Mutational analysis of a minibinder against a SnoaL-like protein

The target is a SnoaL-like protein from Micromonosporaceae.

Target sequence: MTDQNPLTTVPFQATAEQTRELLDWFDRYDAYARDLDTAAMADMGRFPLTVTTNDSRGECVTQQWDRDTFVQSMSMAATSAAISNLRHPAFLNADLAVVVTDSTVTTDGQTLHMRYADVMAKVAGEWRFTAMIQAGWGDLLNQ

Starting binder sequence: MKKSALEIVKDLMKRELPKAGEKFEKELDGIDDPRELARFLAEYAKKNPSDKRAFFFLIRFVGQLFQN

Predicted structure:
Amino acid sequence: MTDQNPLTTVPFQATAEQTRELLDWFDRYDAYARDLDTAAMADMGRFPLTVTTNDSRGECVTQQWDRDTFVQSMSMAATSAAISNLRHPAFLNADLAVVVTDSTVTTDGQTLHMRYADVMAKVAGEWRFTAMIQAGWGDLLNQ
Amino acid sequence: MKKSALEIVKDLMKRELPKAGEKFEKELDGIDDPRELARFLAEYAKKNPSDKRAFFFLIRFVGQLFQN
Repeated sequence: MTDQNPLTTVPFQATAEQTRELLDWFDRYDAYARDLDTAAMADMGRFPLTVTTNDSRGECVTQQWDRDTFVQSMSMAATSAAISNLRHPAFLNADLAVVVTDSTVTTDGQTLHMRYADVMAKVAGEWRFTAMIQAGWGDLLNQ
Repeated sequence: MKKSALEIVKDLMKRELPKAGEKFEKELDGIDDPRELARFLAEYAKKNPSDKRAFFFLIRFVGQLFQN
């Protein structure tokens, strides 16, 4: 009986090829980010792009960014520190995924870790950022 | 000697903010609460717009330290 209940079916499982396609897409994005090519990075987004974050008071902050806002904000992608990204896609279906990124930043022999997420969607057959989920940006954004 | 994540973030901020001075560093060193640190950085970014782009990168580390 439970095998016929749609609420007990297994979630969508991406193939190795689908997973590789999305991870390769992020590798290209990371290359643009290393080069500070924010126009190329912005071309990988769908606008308006949703940003969801919180602030130091625990309040949720949600914004819609146009392309120019994305370019201005993402111009800080380059740093002198070594960055290593590990991405964990969770496909909701073939054309929609949440990707959690674990980022390790090494500077002066010390490491820092950060985690963020992105919502990715295929738009006309091409992956695009549709949302960014960031922790702690709210104090900067609430102006 | 092992530094806390907050101490490492403060060291990174001192290195990456080229117009920071001794007053900034003294105030920064006196902040032990990551939520207060986020507010301090937001105020600094308002007053120093040429440094603001570095703050989107740096504040993500502070946001990871918020405690509930």

All structures and outcomes here come from computed predictions of the interface, not from measurements.

The first candidate mutates binder arginine 35 to tryptophan and alanine 54 to glycine. Arg35 hydrogen-bonds to the backbone of target Ser56, while Ala54 only grazes target Met76. Where these mutations are made, predicted affinity slips. Trp35 spreads across target Asn54, Asp55, Ser56 and Gly136, but the binder shifts and its Phe56 loses target Trp137 and Leu140. The lost hydrogen bond or a looser glycine loop could be responsible, and the starting design remains the current lead.

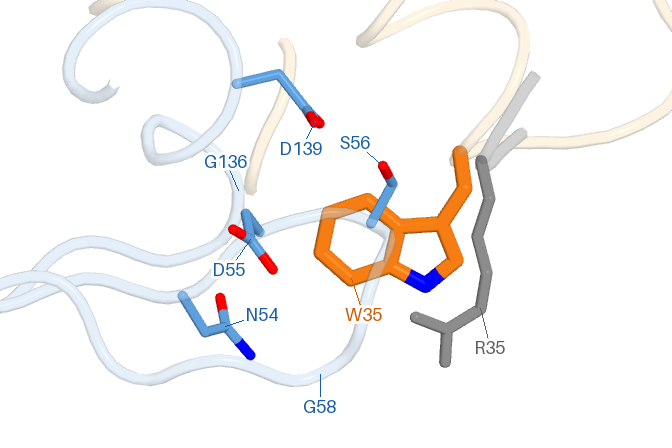
Arginine 35 to tryptophan near target Asp55, Ser56 and Gly136, with the old side chain gray, the new one orange and target residues blue. These views use one predicted model apiece and draw its polar contacts as dashes; a bond that most other predictions lack is treated as absent in the text.

Next come phenylalanine 55 to tryptophan and glutamine 64 to threonine, both in the binder's fourth helix. Phe55 rests on target Leu140; Gln64 meets target Met114 and hydrogen-bonds to the Arg115 backbone. This variant's predicted engagement with the target remains steady, and the lead stands. Trp55 adds target Met76, while Thr64 keeps Met114 but forfeits the hydrogen bond, so gains and losses may cancel.

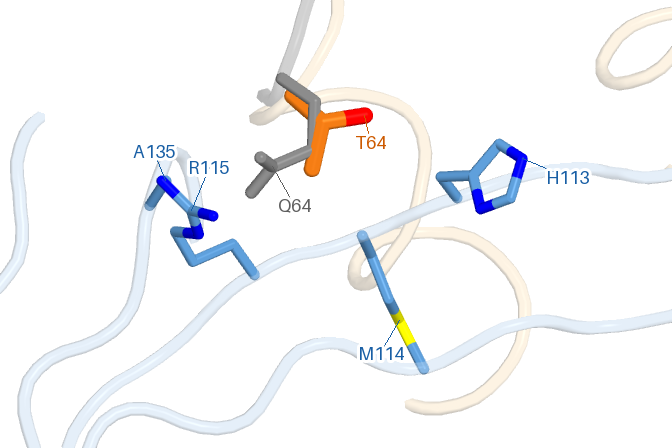
Glutamine 64 to threonine beside target Met114 and Arg115.

The third candidate combines arginine 15 to proline with phenylalanine 61 to glutamate. Arg15 hydrogen-bonds to target Thr107 and forms a salt bridge with Asp108, and Phe61 covers target Val105, Leu112 and Met114. The mutant is expected to bind far less avidly than the current lead. No reliable bound arrangement emerges. Proline probably disrupts the first helix, and glutamate brings charge to a hydrophobic patch; either could suffice.

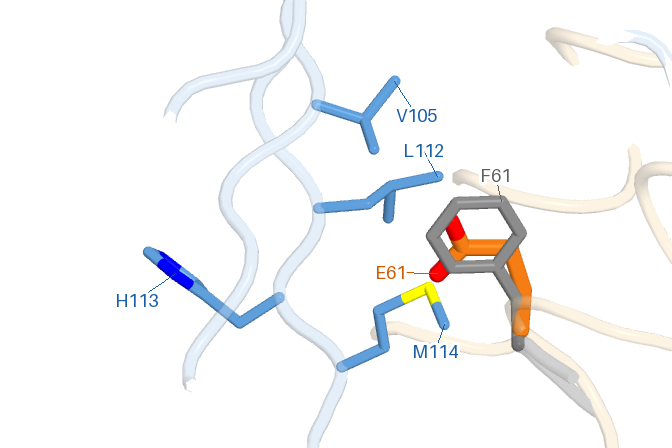
Phenylalanine 61 to glutamate near target Val105, Leu112 and Met114.

Arginine 53 to phenylalanine is then paired with glutamine 64 to leucine. Arg53 lies in a binder loop against target Met76, and Gln64 contacts target Met114 and Arg115. The pair pushes predicted binding downward. Phe53 only brushes target Ala77, and Leu64 reaches target Leu112 and Met114 but cannot hydrogen-bond through its side chain. The added hydrophobicity apparently does not repay the lost contacts.

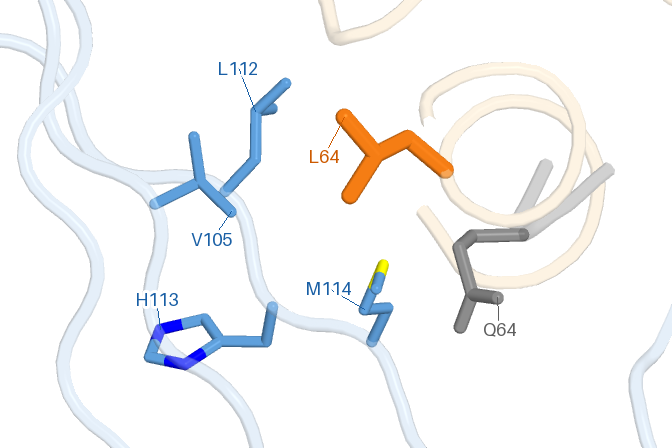
Glutamine 64 to leucine near target Leu112 and Met114, with the old binder superimposed on the new pose.

The same positions next receive arginine 53 to leucine and glutamine 64 to tyrosine, replacing the residues that meet target Met76, Met114 and Arg115. This variant is predicted to bind less tightly than the current lead. Leu53 makes marginal contact with target Ala78, Tyr64 lies against target His113 and Met114, and binder Phe56 loses target Trp137 and Leu140. Either removing Arg53 or enlarging residue 64 may unsettle the helix.

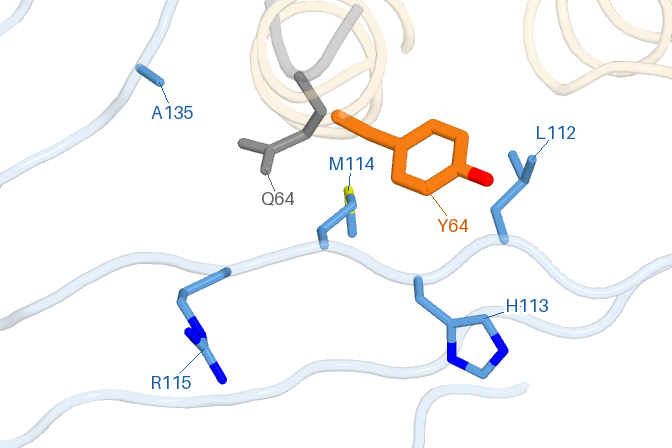
Glutamine 64 to tyrosine beside target His113, Met114 and Arg115.

Another candidate carries phenylalanine 56 to tyrosine and arginine 60 to glutamine. Phe56 sits among target Ser73, Met76, Trp137, Leu140 and Leu141; Arg60 lies along target Met114, Tyr116 and Trp137 and hydrogen-bonds to Gln134. With these mutations, modelled affinity is preserved, leaving the lead unchanged. Tyr56 keeps the ring's contacts and adds backbone hydrogen bonds with target Met76 and Trp137. These may offset the shorter Gln60, which retains only Met114 and Gln134.

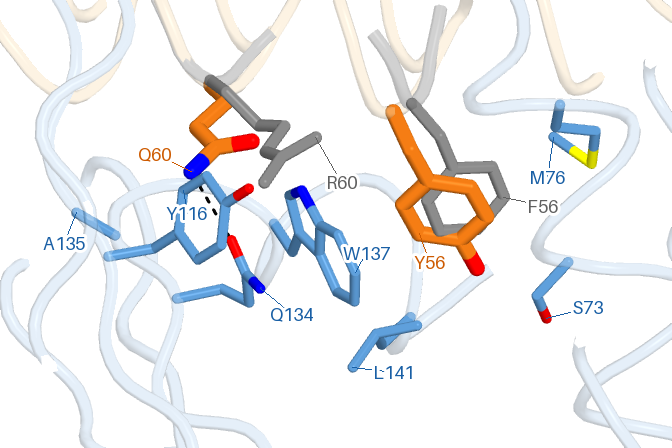
Phenylalanine 56 to tyrosine and arginine 60 to glutamine among target Met76, Tyr116, Gln134 and Trp137.

Arginine 15 to histidine and arginine 60 to methionine follow. The first arginine bonds with target Thr107 and Asp108, the second with target Gln134. Predicted engagement holds steady, so neither mutation is adopted. His15 loses both partners, while Met60 gives up the hydrogen bond but still lines target Met114, Tyr116 and Trp137. Neither arginine's charge seems essential, and a long nonpolar chain appears adequate at position 60.

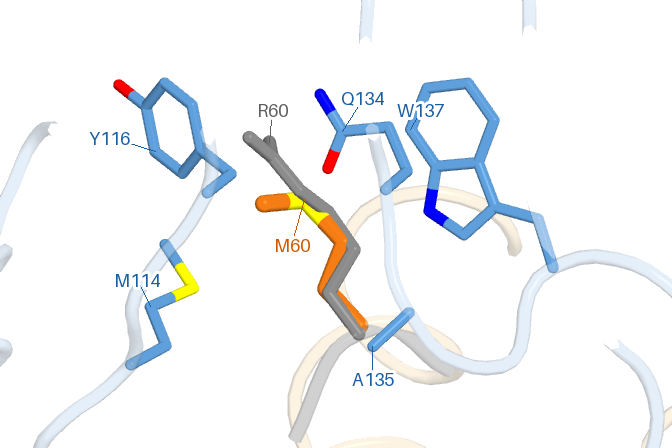
Arginine 60 to methionine near target Met114, Tyr116 and Trp137.

The next mutations are alanine 45 to glycine and glutamine 64 to asparagine. Ala45, in the third helix, skims target Leu140, and Gln64 meets target Met114 and Arg115. The mutant is expected to bind much as the current lead does and is not retained. Gly45 stays peripheral and Asn64 reproduces the glutamine's contacts, suggesting that a shorter amide serves equally well.

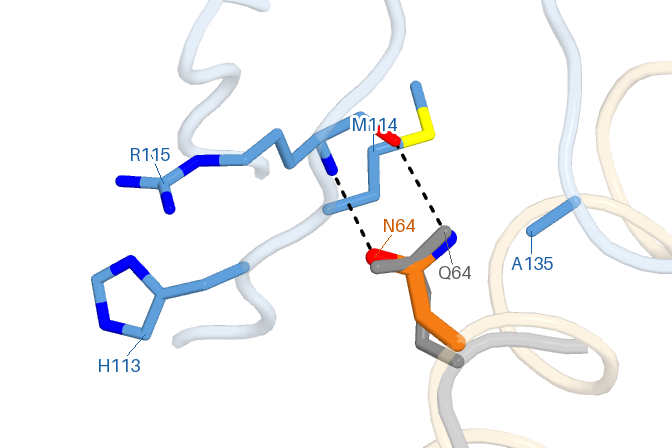
Glutamine 64 to asparagine beside target Met114 and Arg115.

Alanine 42 to methionine is tested with isoleucine 59 to glycine. Ala42 abuts target Asp139, and Ile59 nestles against target Trp137 and Leu140. Together they push predicted binding sharply downward. The model cannot place the binder with confidence. Glycine likely leaves a hydrophobic cavity and weakens the helix, while methionine may crowd the space that alanine fits.

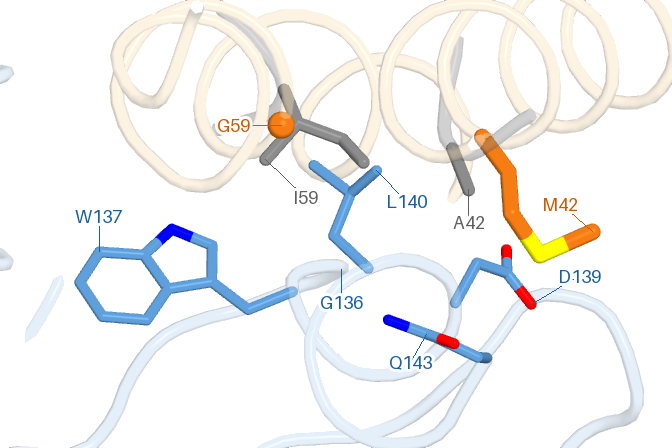
Isoleucine 59 to glycine and alanine 42 to methionine near target Trp137, Asp139 and Leu140.

A further candidate has arginine 39 to histidine and alanine 42 to lysine. Arg39 hydrogen-bonds to target Ser56, and Ala42 adjoins target Asp139. The variant binds less tightly than the current lead in the prediction. His39 finds no lasting partner, and Lys42 forms no salt bridge despite the nearby aspartate. Binder Phe56 also loses target Ser73 and Trp137, consistent with a long side chain at 42 displacing the binder, although His39 may contribute.

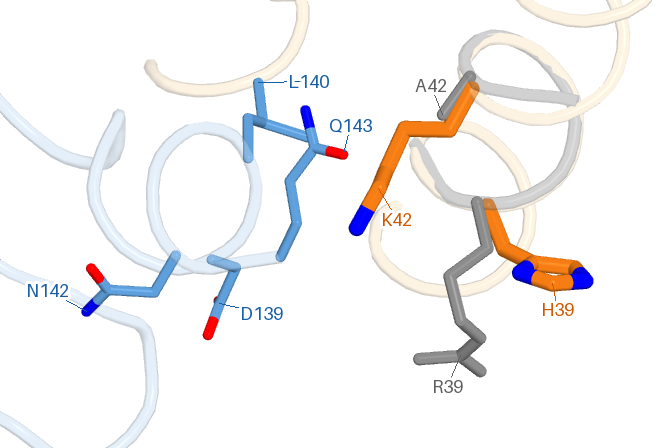
Alanine 42 to lysine and arginine 39 to histidine, with target Asp139, Leu140 and Gln143 and the old binder superimposed on the new pose.

Phenylalanine 55 to tryptophan returns, now with glycine 63 to glutamate. Phe55 contacts target Leu140, and Gly63 passes lightly over target Ala135 and Gly136. Where both are mutated, computed affinity slips. Glu63 meets target Met114, Arg115 and Ala135, yet binder Val9 loses target Leu112 and binder Phe56 loses target Leu140 and Leu141. Since Trp55 is tolerated alongside Thr64, added bulk or charge at 63 is the likelier cause.

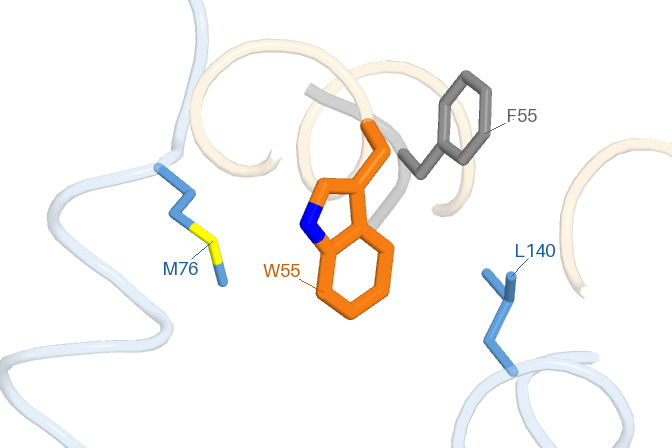
Phenylalanine 55 to tryptophan beside target Met76 and Leu140.

Alanine 5 to aspartate is next combined with phenylalanine 61 to leucine. Ala5 grazes target Leu112, and Phe61 spans target Val105, Leu112 and Met114. Predicted engagement intensifies, and this candidate becomes the current lead. Asp5 settles against Leu112, while Leu61 keeps Leu112 and Met114. Binder Phe55 gains a backbone hydrogen bond with target Met76, and binder Ala42 gains one with target Gln143. The smaller leucine may let the helix seat more closely, and aspartate may stabilize the start of the first helix.

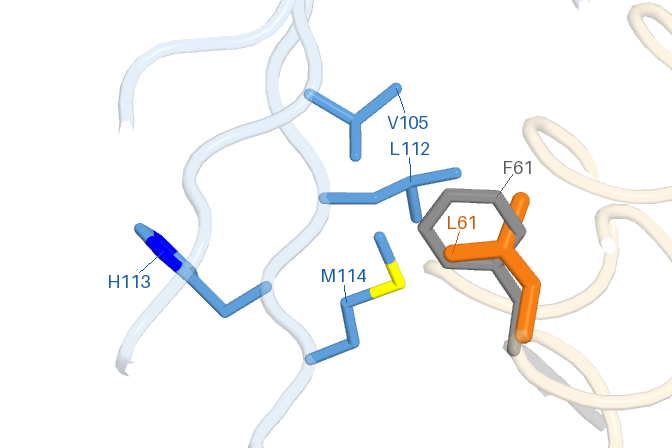
Phenylalanine 61 to leucine near target Val105, Leu112 and Met114.

On this background, aspartate 5 to alanine accompanies glutamate 16 to leucine. Asp5 touches target Leu112, and Glu16 hydrogen-bonds to target Thr79 and Ser80. The mutant is expected to bind less avidly than the current lead. Leu16 still meets Thr79 but loses the hydrogen bonds, and binder Arg53 and Phe55 lose their backbone bonds to target Ala78 and Met76. Glu16 may help hold this target loop in place, though the reversion at 5 could also account for the decline.

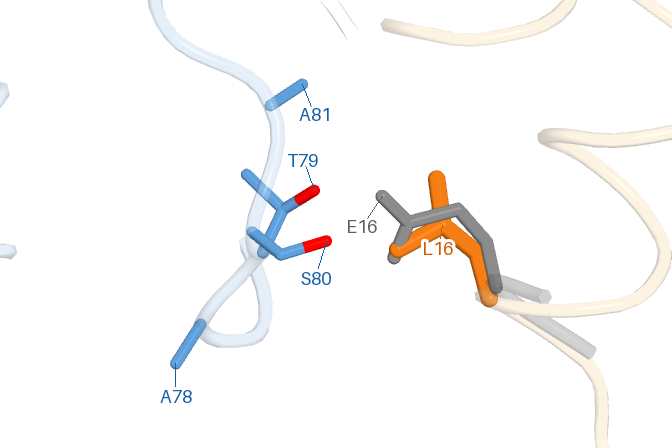
Glutamate 16 to leucine beside target Thr79 and Ser80.

Aspartate 5 to alanine is then paired with glutamate 25 to aspartate. Asp5 lies against target Leu112, whereas Glu25, in the second helix, has no steady partner on the target. These mutations push predicted binding downward. Ala5 retains only slight contact, and binder Ala42 loses its bond to target Gln143. Because residue 25 stays off the interface, the result points to Asp5 as useful, although Asp25 could weaken its own helix.

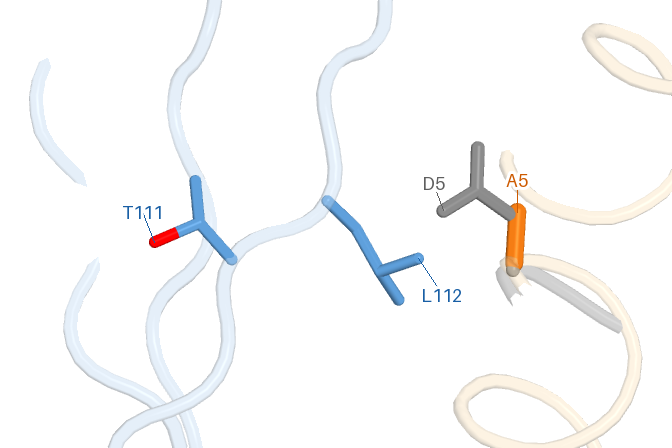
Aspartate 5 to alanine near target Thr111 and Leu112.

The following candidate has arginine 53 to tryptophan and phenylalanine 57 to aspartate. Arg53 now makes backbone hydrogen bonds with target Ala77 and Ala78, and Phe57 sits among target Ala77, Thr79, Ile83, Val105 and Met114. This variant is modelled as binding less tightly than the current lead. Trp53 moves to target Met76, Asp57 leaves the pocket, and binder residues 55 and 56 lose their backbone bonds to Met76. A carboxylate probably suits this largely nonpolar pocket poorly.

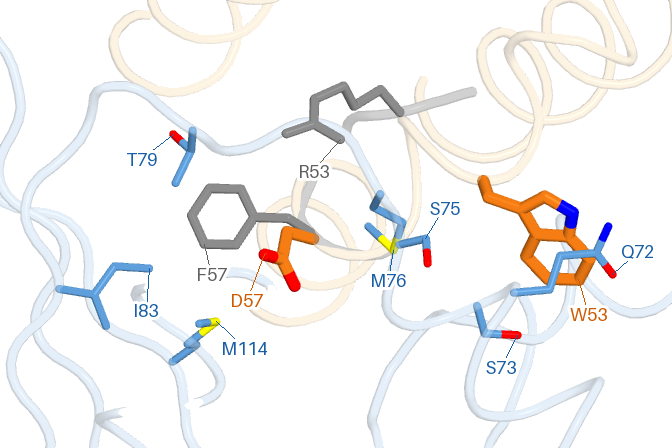
Phenylalanine 57 to aspartate and arginine 53 to tryptophan near target Met76, Thr79, Ile83 and Met114.

Glutamate 16 to leucine is next joined by phenylalanine 57 to tyrosine. Glu16 bonds with target Thr79 and Ser80, and Phe57 fills the pocket by target Ile83 and Val105. With these mutations, predicted affinity falls steeply. Leu16 again loses the hydrogen bonds, and Tyr57 contacts only target Met76. The pocket may have no room or partner for a hydroxyl, compounding the loss at 16.

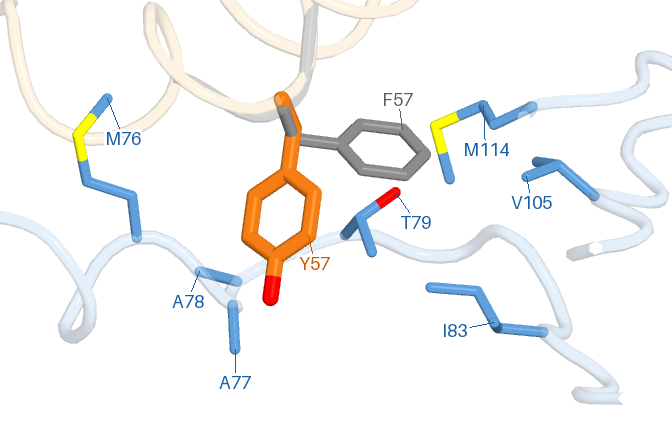
Phenylalanine 57 to tyrosine near target Met76, Thr79, Ile83 and Val105.

Arginine 15 to lysine is tested with phenylalanine 56 to isoleucine. Arg15 bonds with target Thr107 and Asp108, while Phe56 contacts target Ser73, Met76, Ala77, Trp137, Leu140 and Leu141. Predicted engagement strengthens, making this candidate the current lead. Lys15 keeps the salt bridge, and Ile56 releases Ser73 and Leu141 but holds the rest. Binder Phe57 gains a backbone hydrogen bond with target Met76. The compact isoleucine may allow the backbones to approach, though its effect is not separated from the lysine's.

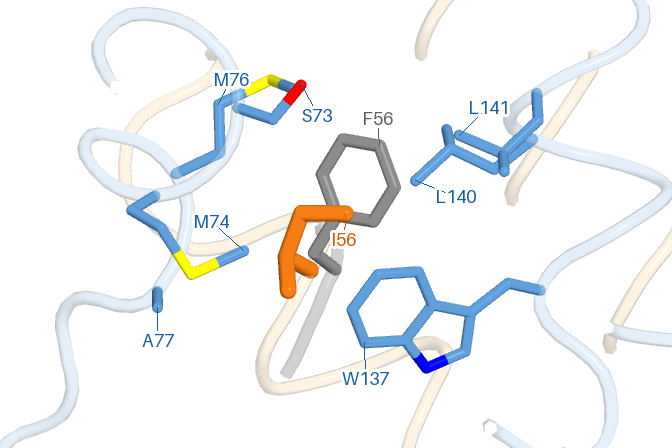
Phenylalanine 56 to isoleucine among target Met76, Ala77, Trp137 and Leu140.

Phenylalanine 57 to leucine and isoleucine 59 to valine follow. Phe57 bonds with the target Met76 backbone and contacts Ala77, Thr79, Ile83 and Val105; Ile59 meets target Trp137 and Leu140. The mutant is expected to bind less avidly than the current lead and is set aside. Leu57 picks up Met114 but loses Ala77, Ile83 and the backbone bond. Val59 keeps its partners, so an underfilled pocket at 57 is the likelier explanation.

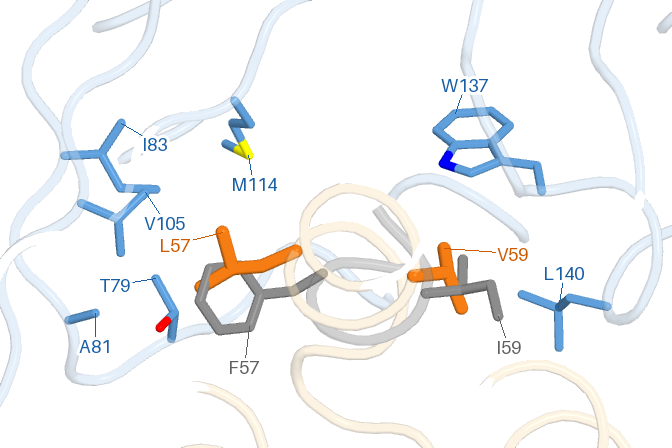
Phenylalanine 57 to leucine and isoleucine 59 to valine near target Ile83, Val105, Trp137 and Leu140.

The best design overall carries alanine 5 to aspartate, arginine 15 to lysine, phenylalanine 56 to isoleucine and phenylalanine 61 to leucine. Its interface is confidently modelled, and it is predicted to bind far better than the start.

Final binder sequence: MKKSDLEIVKDLMKKELPKAGEKFEKELDGIDDPRELARFLAEYAKKNPSDKRAFIFLIRLVGQLFQN

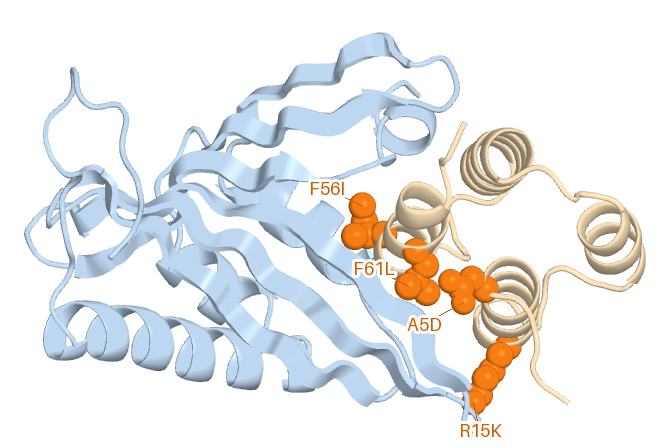
The final complex, with the target pale blue, the binder pale orange and side chains that differ from the start as orange spheres.

The predictions favor a hydrophobic fourth helix whose side chains fit the target without crowding it. That means phenylalanine at binder position 57, facing target Ile83 and Val105, with aliphatic residues around it: Ile56 and Ile59 against target Trp137 and Leu140, and Leu61 against target Leu112 and Met114. Binder residues 53 and 55 to 57 add backbone hydrogen bonds to target Met76 through Ala78. At the edges, the models favor binder Asp5 beside target Leu112, Glu16 bonding to target Thr79 and Ser80, and Arg35 and Arg39 at target Ser56. Binder positions 15, 55 and 60 tolerate some variation, as does 64 among modest polar residues.

Because mutations are tested in pairs, individual effects remain inferences. The predictions disfavor charge at binder positions 57 and 61, a hydroxyl or a smaller side chain at 57, glycine at 59, proline at 15, hydrophobic replacements for Glu16 or Arg53, and added bulk at 42 or 63.